User: What surface of the target does this nanobody cover?

Model: It covers a patch made mostly of β-strands, with the N-terminus and some loop residues, on a cupin domain-containing protein from Trebonia sp. The structures and the effects of every substitution come from a model's predictions, not from measurement.

User: Here are the sequences, each numbered sequentially, with no antibody numbering scheme.

Target: MSGRAVLCDGEGIQSGLSRFTEVTGPVQWTLPGRETFLVLEGAARIEIDDGQVLELTAGDIASLPAGARTTWYLTTPFKEFWVIASAA

Starting nanobody: QVQLVETGGGLVQAGGSLRLSCVASGGTDSISSVGWFRQAPGKERDFVAGIEWSFGRTYYQDSVKGRFTISRDNAKNTVYLQMNSLKPEDTAVYYCKAEVLTDALREEFEDVWGRGTLVTVSS

In silico complex, binder last:
């Protein structure tokens, strides 16, 4: 099962924590805003609709633009701290 | 503490529909996600569908995609599983699970389970 827990929400910015443990296939994620995130546990291969591919493990930080269509292949348990900023 | 109660199980003919409900109570502001799992006799408990509490993003086991829909009513702290086009292989006890953030600084989550509700699909 996967979920996002919001810790802060205000001024066009949300931040929080996510854990993924029960994901059996790729996760489709279209970003509602620019997401900057830190991988806390596990790994992710992220394919972006512009052809880019990211290979991330614990300790890595990445930032993905609003509107990007992404496909995430996770090594679970996967945990991340994230910040999403709206294009306001 | 978060508590979960499932309702809506029963007997239905193949091709029929059921709607399961999971009502959450207690410290629901710490819930990160809610999902449905099922356990058929003699089998392990399997993931069925999940929903994120904040963004409402949904996840489905491949075998139920297009037939099952998970949704949330924020005002009632209730998560639903609409099950359509039911098959005999969908027969199981269905459990609701919540993932609850227990320690933000240590990045710790705990699982909370309901008691389960029986779904029987006859051929």
């Amino acid at each position: 099962m996967s979920g996002r827990a919001v810790l802060c929400d205000g001024e066009g910015i949300q931040s929080g924590l996510s854990r993924f443990t029960e994901v059996t296939g790729p996760v489709q994620w279209t970003l509602p805003g620019r997401e900057t995130f830190l991988v806390l546990e596990g790994a992710a291969r992220i394919e972006i609709d512009d052809g880019q591919v990211l290979e991330l493990t614990a300790g890595d930080i990445a930032s993905l633009p609003a509107g990007a269509r992404t496909t995430w292949y996770l090594t679970t348990p996967f945990k991340e701290f994230w910040v999403i900023a709206s294009a306001a | 503490q978060v508590q979960l109660v499932e309702t809506g199980g029963g007997l239905v003919q193949a091709g029929g529909s059921l709607r399961l409900s999971c009502v959450a109570s207690g410290g629901t502001d710490s819930i990160s996600s809610v999902g449905w799992f099922r356990q058929a006799p003699g089998k392990e408990r399997d993931f069925v569908a999940g929903i994120e509490w904040s963004f409402g993003r949904t996840y489905y086991q491949d075998s139920v995609k297009g037939r099952f829909t998970i949704s949330r009513d924020n005002a009632k702290n209730t998560v639903y599983l609409q099950m359509n086009s039911l098959k005999p292989e969908d027969t199981a006890v269905y459990y609701c699970k919540a993932e609850v953030l227990t320690d933000a600084l240590r990045e710790e989550f705990e699982d909370v389970w309901g008691r389960g509700t029986l779904v029987t699909v006859s051929s």

What does E99->N do in the binder's CDR3?

Model: This mutant is less likely to bind, by the model. It trades a negative charge for a shorter, neutral amide. Neither it nor the starting design is placed reliably on the target, so there are no contacts to explain the result.

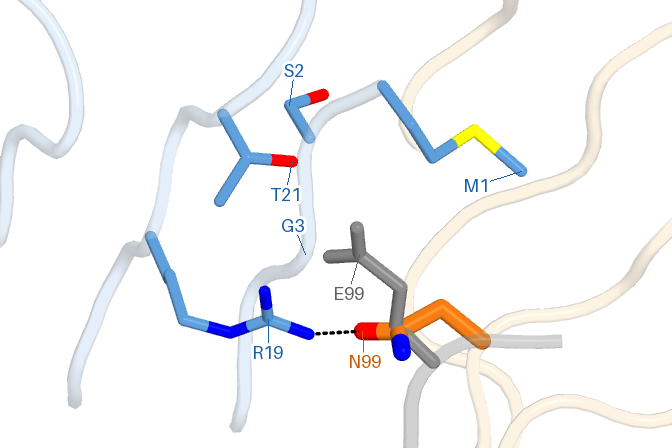
E99->N near the target's M1, S2, G3 and R19, with the old side chain gray, the new one orange and target residues blue. Each close-up shows one of several predicted models, with close polar atoms joined by dashes; only those that persist from model to model count as bonds in the text.

User: And S32->Q, in CDR1?

Model: Predicted binding is essentially unchanged. The longer polar side chain leaves the nanobody's position just as uncertain, and the starting design stays the best design so far.

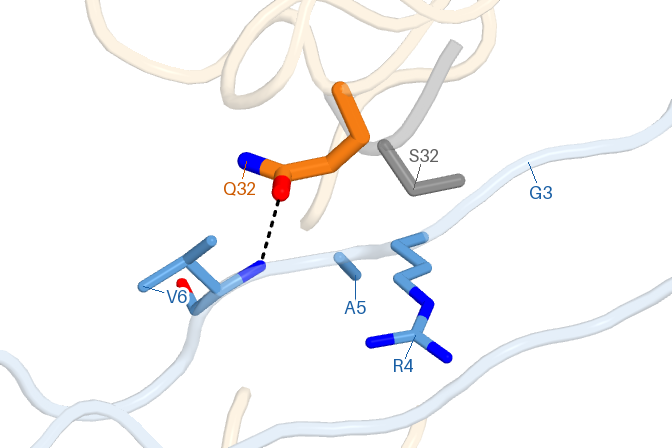
S32->Q beside the target's G3, R4, A5 and V6.

User: What about reversing a CDR3 charge with D111->K?

Model: The model sees little difference. With no settled pose for either version, this says little about which charge the position would prefer in a complex.

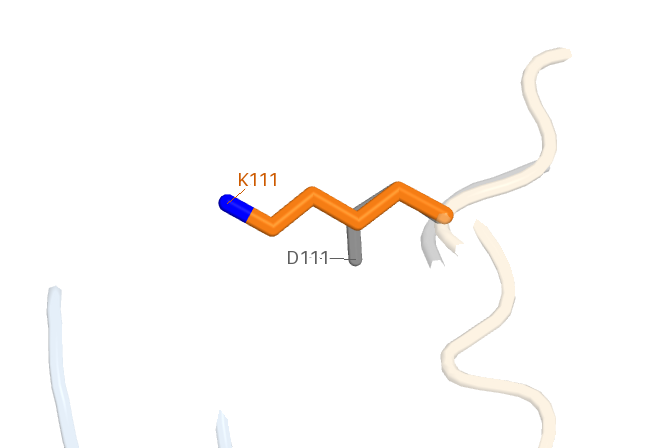
D111->K, with the old binder laid onto the new pose and no target residue close enough to draw.

User: How does S32->E fare?

Model: It is predicted to impair binding. The similarly sized glutamine makes no difference, so the negative charge may be responsible, but there is no dependable pose to check this against.

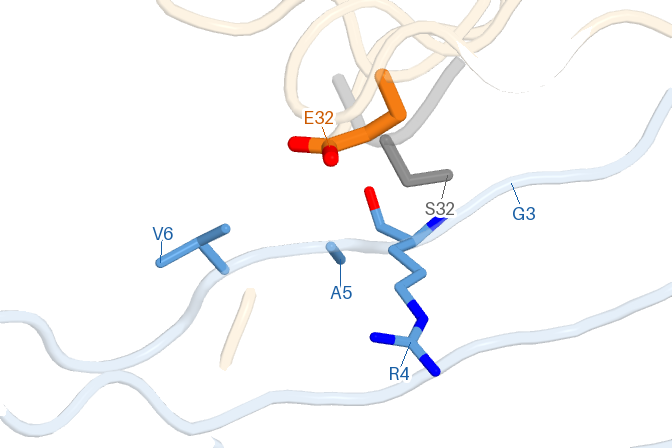
S32->E beside the target's G3, R4, A5 and V6.

User: And S32->P?

Model: Predicted affinity falls. Proline restricts the backbone and removes its amide hydrogen, which might not suit CDR1, though the binding mode remains unresolved.

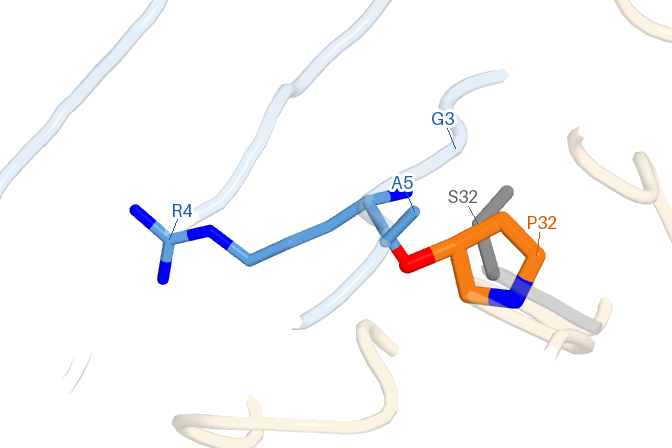
S32->P beside the target's G3, R4 and A5.

User: What happens with F109->Y in CDR3?

Model: The mutant is predicted to bind more weakly. It adds only a hydroxyl to the ring, and without a reliable placement the cause is unclear.

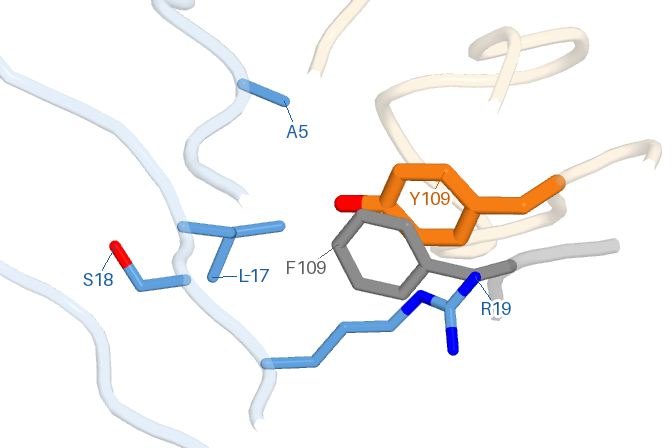
F109->Y near the target's A5, L17, S18 and R19.

User: What about S54->Y in CDR2?

Model: The modelled interface improves, and the nanobody now takes a definite pose. The tyrosine lies against the target's V6 and Q14 and hydrogen-bonds to its D9 and Q14. A ring with a polar tip suits this mixed surface, and probably reaches partners that serine is too short for. This mutant becomes the best design so far.

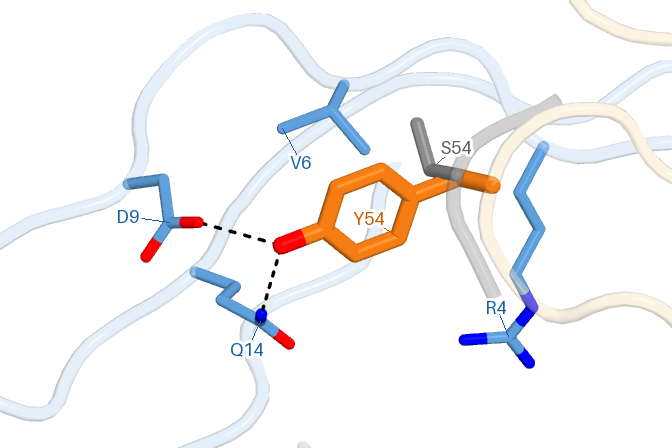
S54->Y with the target's R4, V6, D9 and Q14.

User: With that carried forward, what does G35->I do in CDR1?

Model: It is predicted to weaken binding. The glycine only grazes the target's M1, while isoleucine presses against it, and the binder's F55 picks up the target's I84. However, the binder's F37 and K97 lose M1, and its L101 loses the target's L7. The added bulk seems to displace existing contacts.

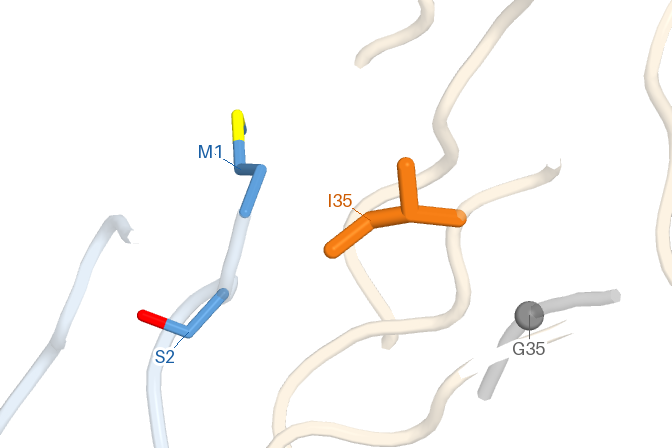
G35->I next to the target's M1 and S2.

User: And F55->Y in CDR2?

Model: Predicted affinity holds about level. Either ring rests on the target's R4, W29 and W82. The tyrosine adds a hydrogen bond to the target's Q14, and the binder's E52 gains one to the R4 backbone, without a net benefit. The shared ring probably matters most, and F55 stays.

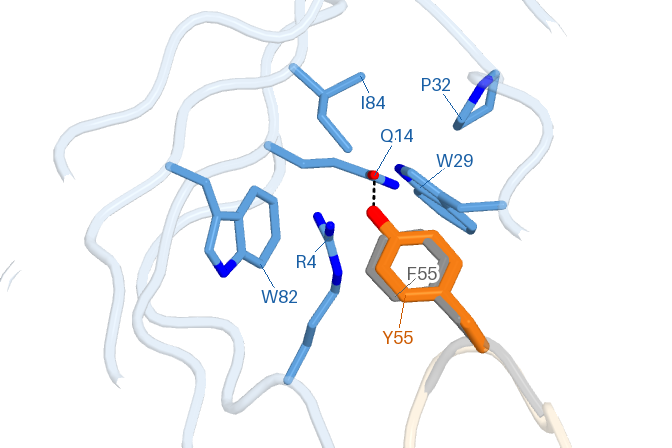
F55->Y among the target's R4, Q14, W29 and W82.

User: How about S33->I in CDR1?

Model: The modelled interface deteriorates. Serine lightly brushes the target's M1, S2 and G3, whereas isoleucine packs against M1 and S2. The binder's F55 gains the target's Q14 and I84, but in CDR3, L101 loses the target's L17 and E107 loses its L40. As at position 35, bulk near the target's N-terminus appears to cost packing elsewhere.

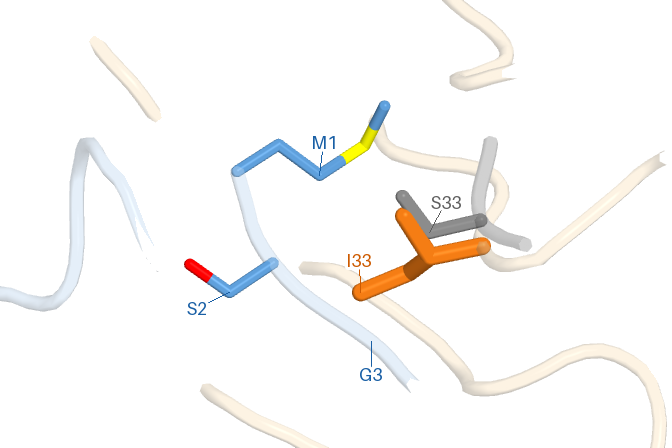
S33->I beside the target's M1, S2 and G3.

User: What does the double substitution S32->V/F109->S give?

Model: By the model, it is less likely to bind, and the pose becomes uncertain. In the best design so far, S32 sits against the target's G3, R4 and A5, while F109 covers its L17, S18, R19 and K79. Losing that broad ring could be costly, as could branching at position 32, but the effects cannot be separated.

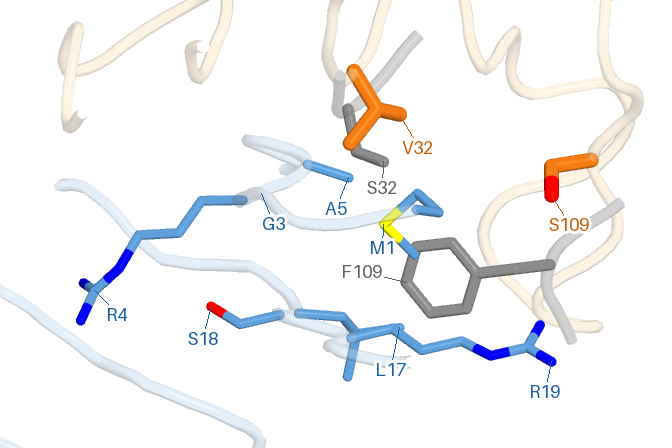
S32->V/F109->S with the target's G3, R4, A5, L17, S18 and R19.

User: And S32->W/F109->L?

Model: Predicted affinity falls sharply, again with no dependable pose. Tryptophan may not fit where serine meets the target's G3 to A5, and leaflike aromatic packing is not something leucine can offer its L17 to R19. Either substitution, or both, could be responsible.

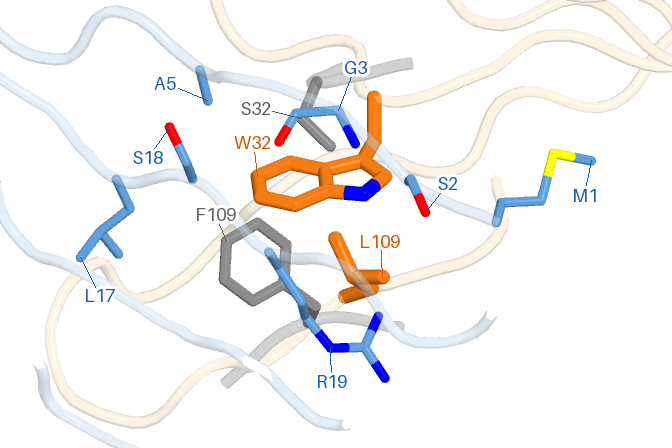
S32->W/F109->L with the target's G3, A5, L17, S18 and R19.

User: What about shortening an acid in CDR2, with E52->D?

Model: This is predicted to impair binding. Both side chains contact the target's G3, and aspartate even adds a hydrogen bond to the backbone of its R4. The contacts do not account for the decline.

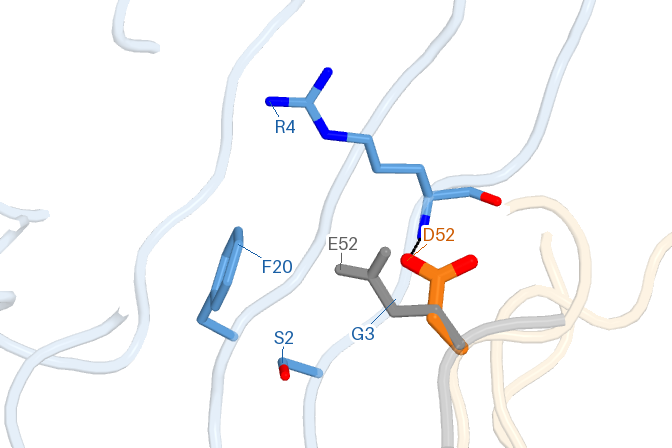
E52->D near the target's S2, G3, R4 and F20.

User: How does R57->G/L101->Y come out?

Model: The mutant is predicted to bind far more weakly, and no clear pose survives. In CDR2, R57 lies on the target's W29, though close to the like-charged R4. In CDR3, L101 fits against the target's nonpolar A5, L7 and L17. Glycine removes the repulsion but also the packing, and tyrosine may be too large or polar for the leucine's place. Neither can be blamed alone.

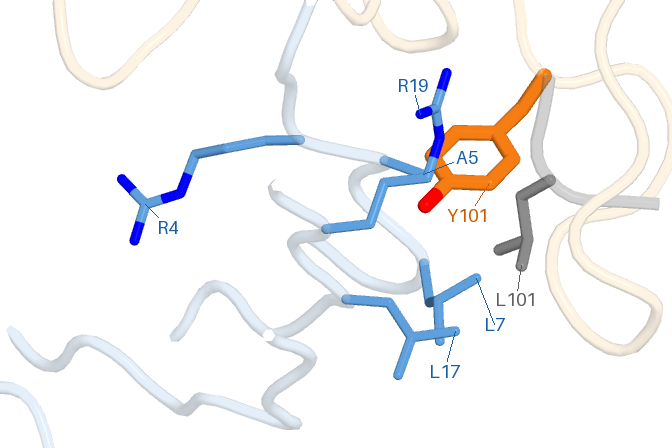
L101->Y, from the R57->G/L101->Y mutant, with the target's A5, L7 and L17.

User: And S32->A/Y59->W?

Model: Predicted affinity rises, making this the best design so far. Alanine keeps the target's G3 and A5, though not R4 in this pose. In CDR2, tryptophan keeps the tyrosine's contact with the target's S2 but gives up V27. Meanwhile the binder's E52 packs against the target's R4 and hydrogen-bonds to its backbone, and E99 bonds to the backbone of the target's S2. The pair may seat the binder better along this strand, but the credit cannot be divided.

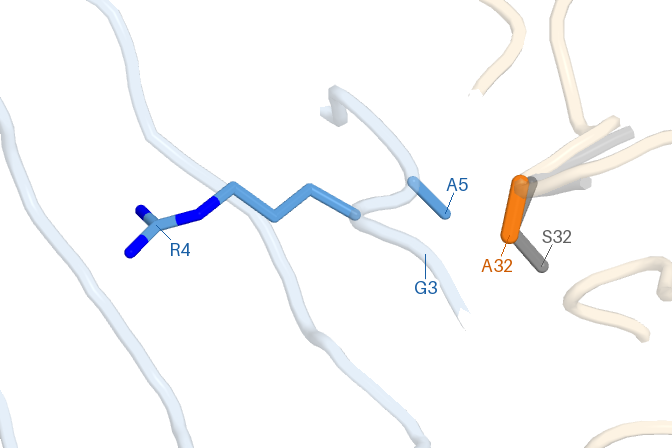
S32->A, from the S32->A/Y59->W mutant, with the target's G3, R4 and A5.

User: On that background, what does K97->V do at the base of CDR3?

Model: The modelled interface improves greatly. Both residues contact the target's M1, but valine offers methionine a compact, nonpolar partner without a charge to bury, which may explain the gain. The binder's F47 now meets the target's E22, and W59 reaches its F20. The binder's E99 exchanges its hydrogen bond to the target's S2 for packing. This is the new best design so far.

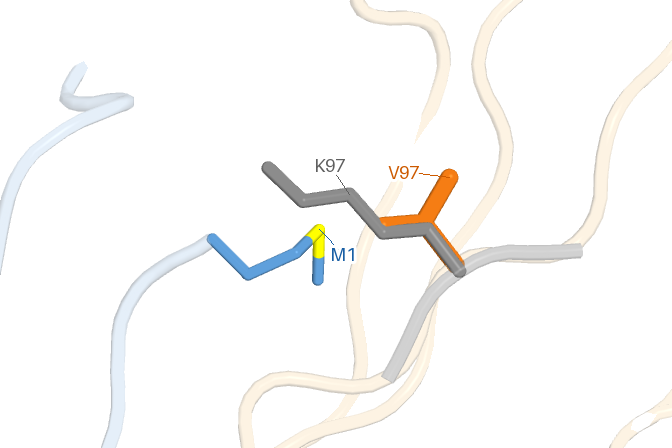
K97->V against the target's M1.

User: What about D111->I?

Model: It is less likely to bind, by the model. The aspartate packs against the target's M1, hydrogen-bonds to its backbone and forms a salt bridge with R19, despite the target's acidic E22 nearby. Isoleucine makes no lasting contact. The binder's S33 and W59 gain the target's M1 and V23, respectively, but A32 loses G3, F37 loses M1, and R57 loses its bond to the Q28 backbone. The acid seems useful once a pose is established, which the earlier lysine mutant could not reveal.

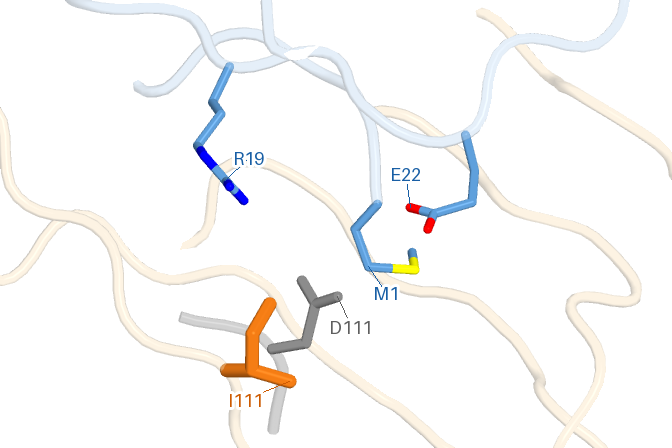
D111->I near the target's M1, R19 and E22.

User: And L101->K?

Model: Predicted binding weakens severely, and the model can no longer place the nanobody reliably. A charged side chain is a poor match for the target's A5, L7 and L17, where leucine sits. This single substitution suggests that the spot needs a nonpolar residue, consistent with the double mutant carrying tyrosine here.

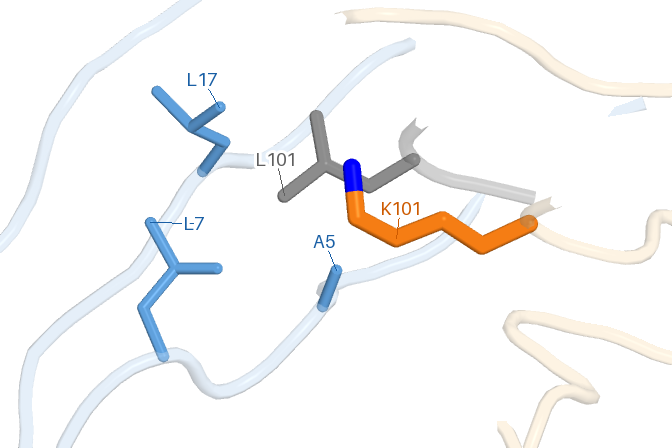
L101->K with the target's A5, L7 and L17.

User: What does A32->G do?

Model: The modelled interface deteriorates. In the best design so far, alanine nestles against the target's G3, R4 and A5. Glycine only skims R4 and A5, and the binder's E52 also loses its packing on R4. The methyl group probably fills a small space, and glycine may loosen the loop as well.

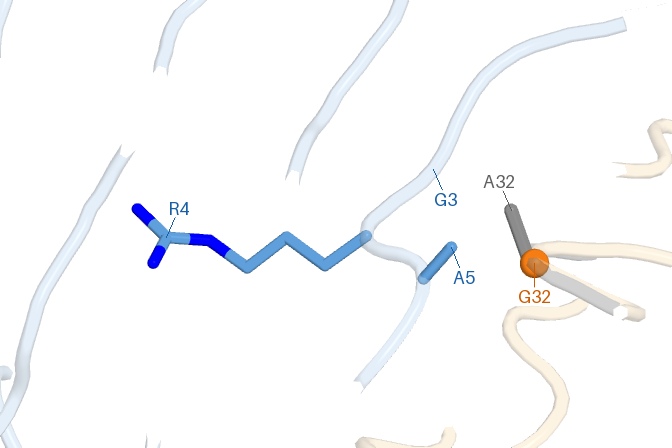
A32->G beside the target's G3, R4 and A5.

User: Which design is best overall?

Model: The one carrying S32->A/S54->Y/Y59->W/K97->V. It is predicted to bind far more tightly than the starting nanobody, with a confidently modelled interface.

Final nanobody: QVQLVETGGGLVQAGGSLRLSCVASGGTDSIASVGWFRQAPGKERDFVAGIEWYFGRTWYQDSVKGRFTISRDNAKNTVYLQMNSLKPEDTAVYYCVAEVLTDALREEFEDVWGRGTLVTVSS

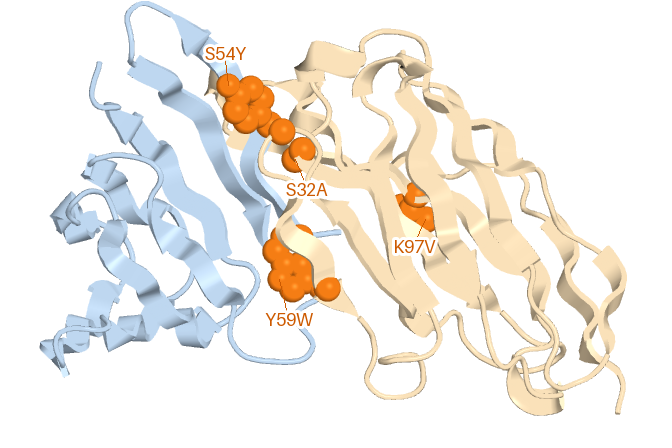
The whole final complex, with the target pale blue, the binder pale orange and the side chains that differ from the start as orange spheres.

User: So what does this target want from a binder?

Model: The predictions favor a close fit along its N-terminal segment. The target's M1 suits nonpolar neighbors, here the binder's V97 and F37. The strand that follows suits small residues at binder positions 32 and 33, with alanine preferred to glycine at 32, and its backbone takes hydrogen bonds from the binder's S33, E52 and E99.

In CDR2, they favor tyrosine at 54, reaching the target's V6, D9 and Q14, and an aromatic ring at 55, against its R4, W29 and W82. Glutamate is preferred to aspartate at 52. The binder's W59 covers the target's S2 and F20, though its own contribution is not isolated.

In CDR3, they favor leucine at 101 for the target's A5, L7 and L17, phenylalanine at 109 across its L17 to R19, and acids at 99 and 111, both forming salt bridges with its R19.

They argue against lysine at 97 or 101, isoleucine at 33, 35 or 111, and glutamate or proline at 32. An added contact is not enough by itself, since several mutants gain one while predicted binding stays level or weakens.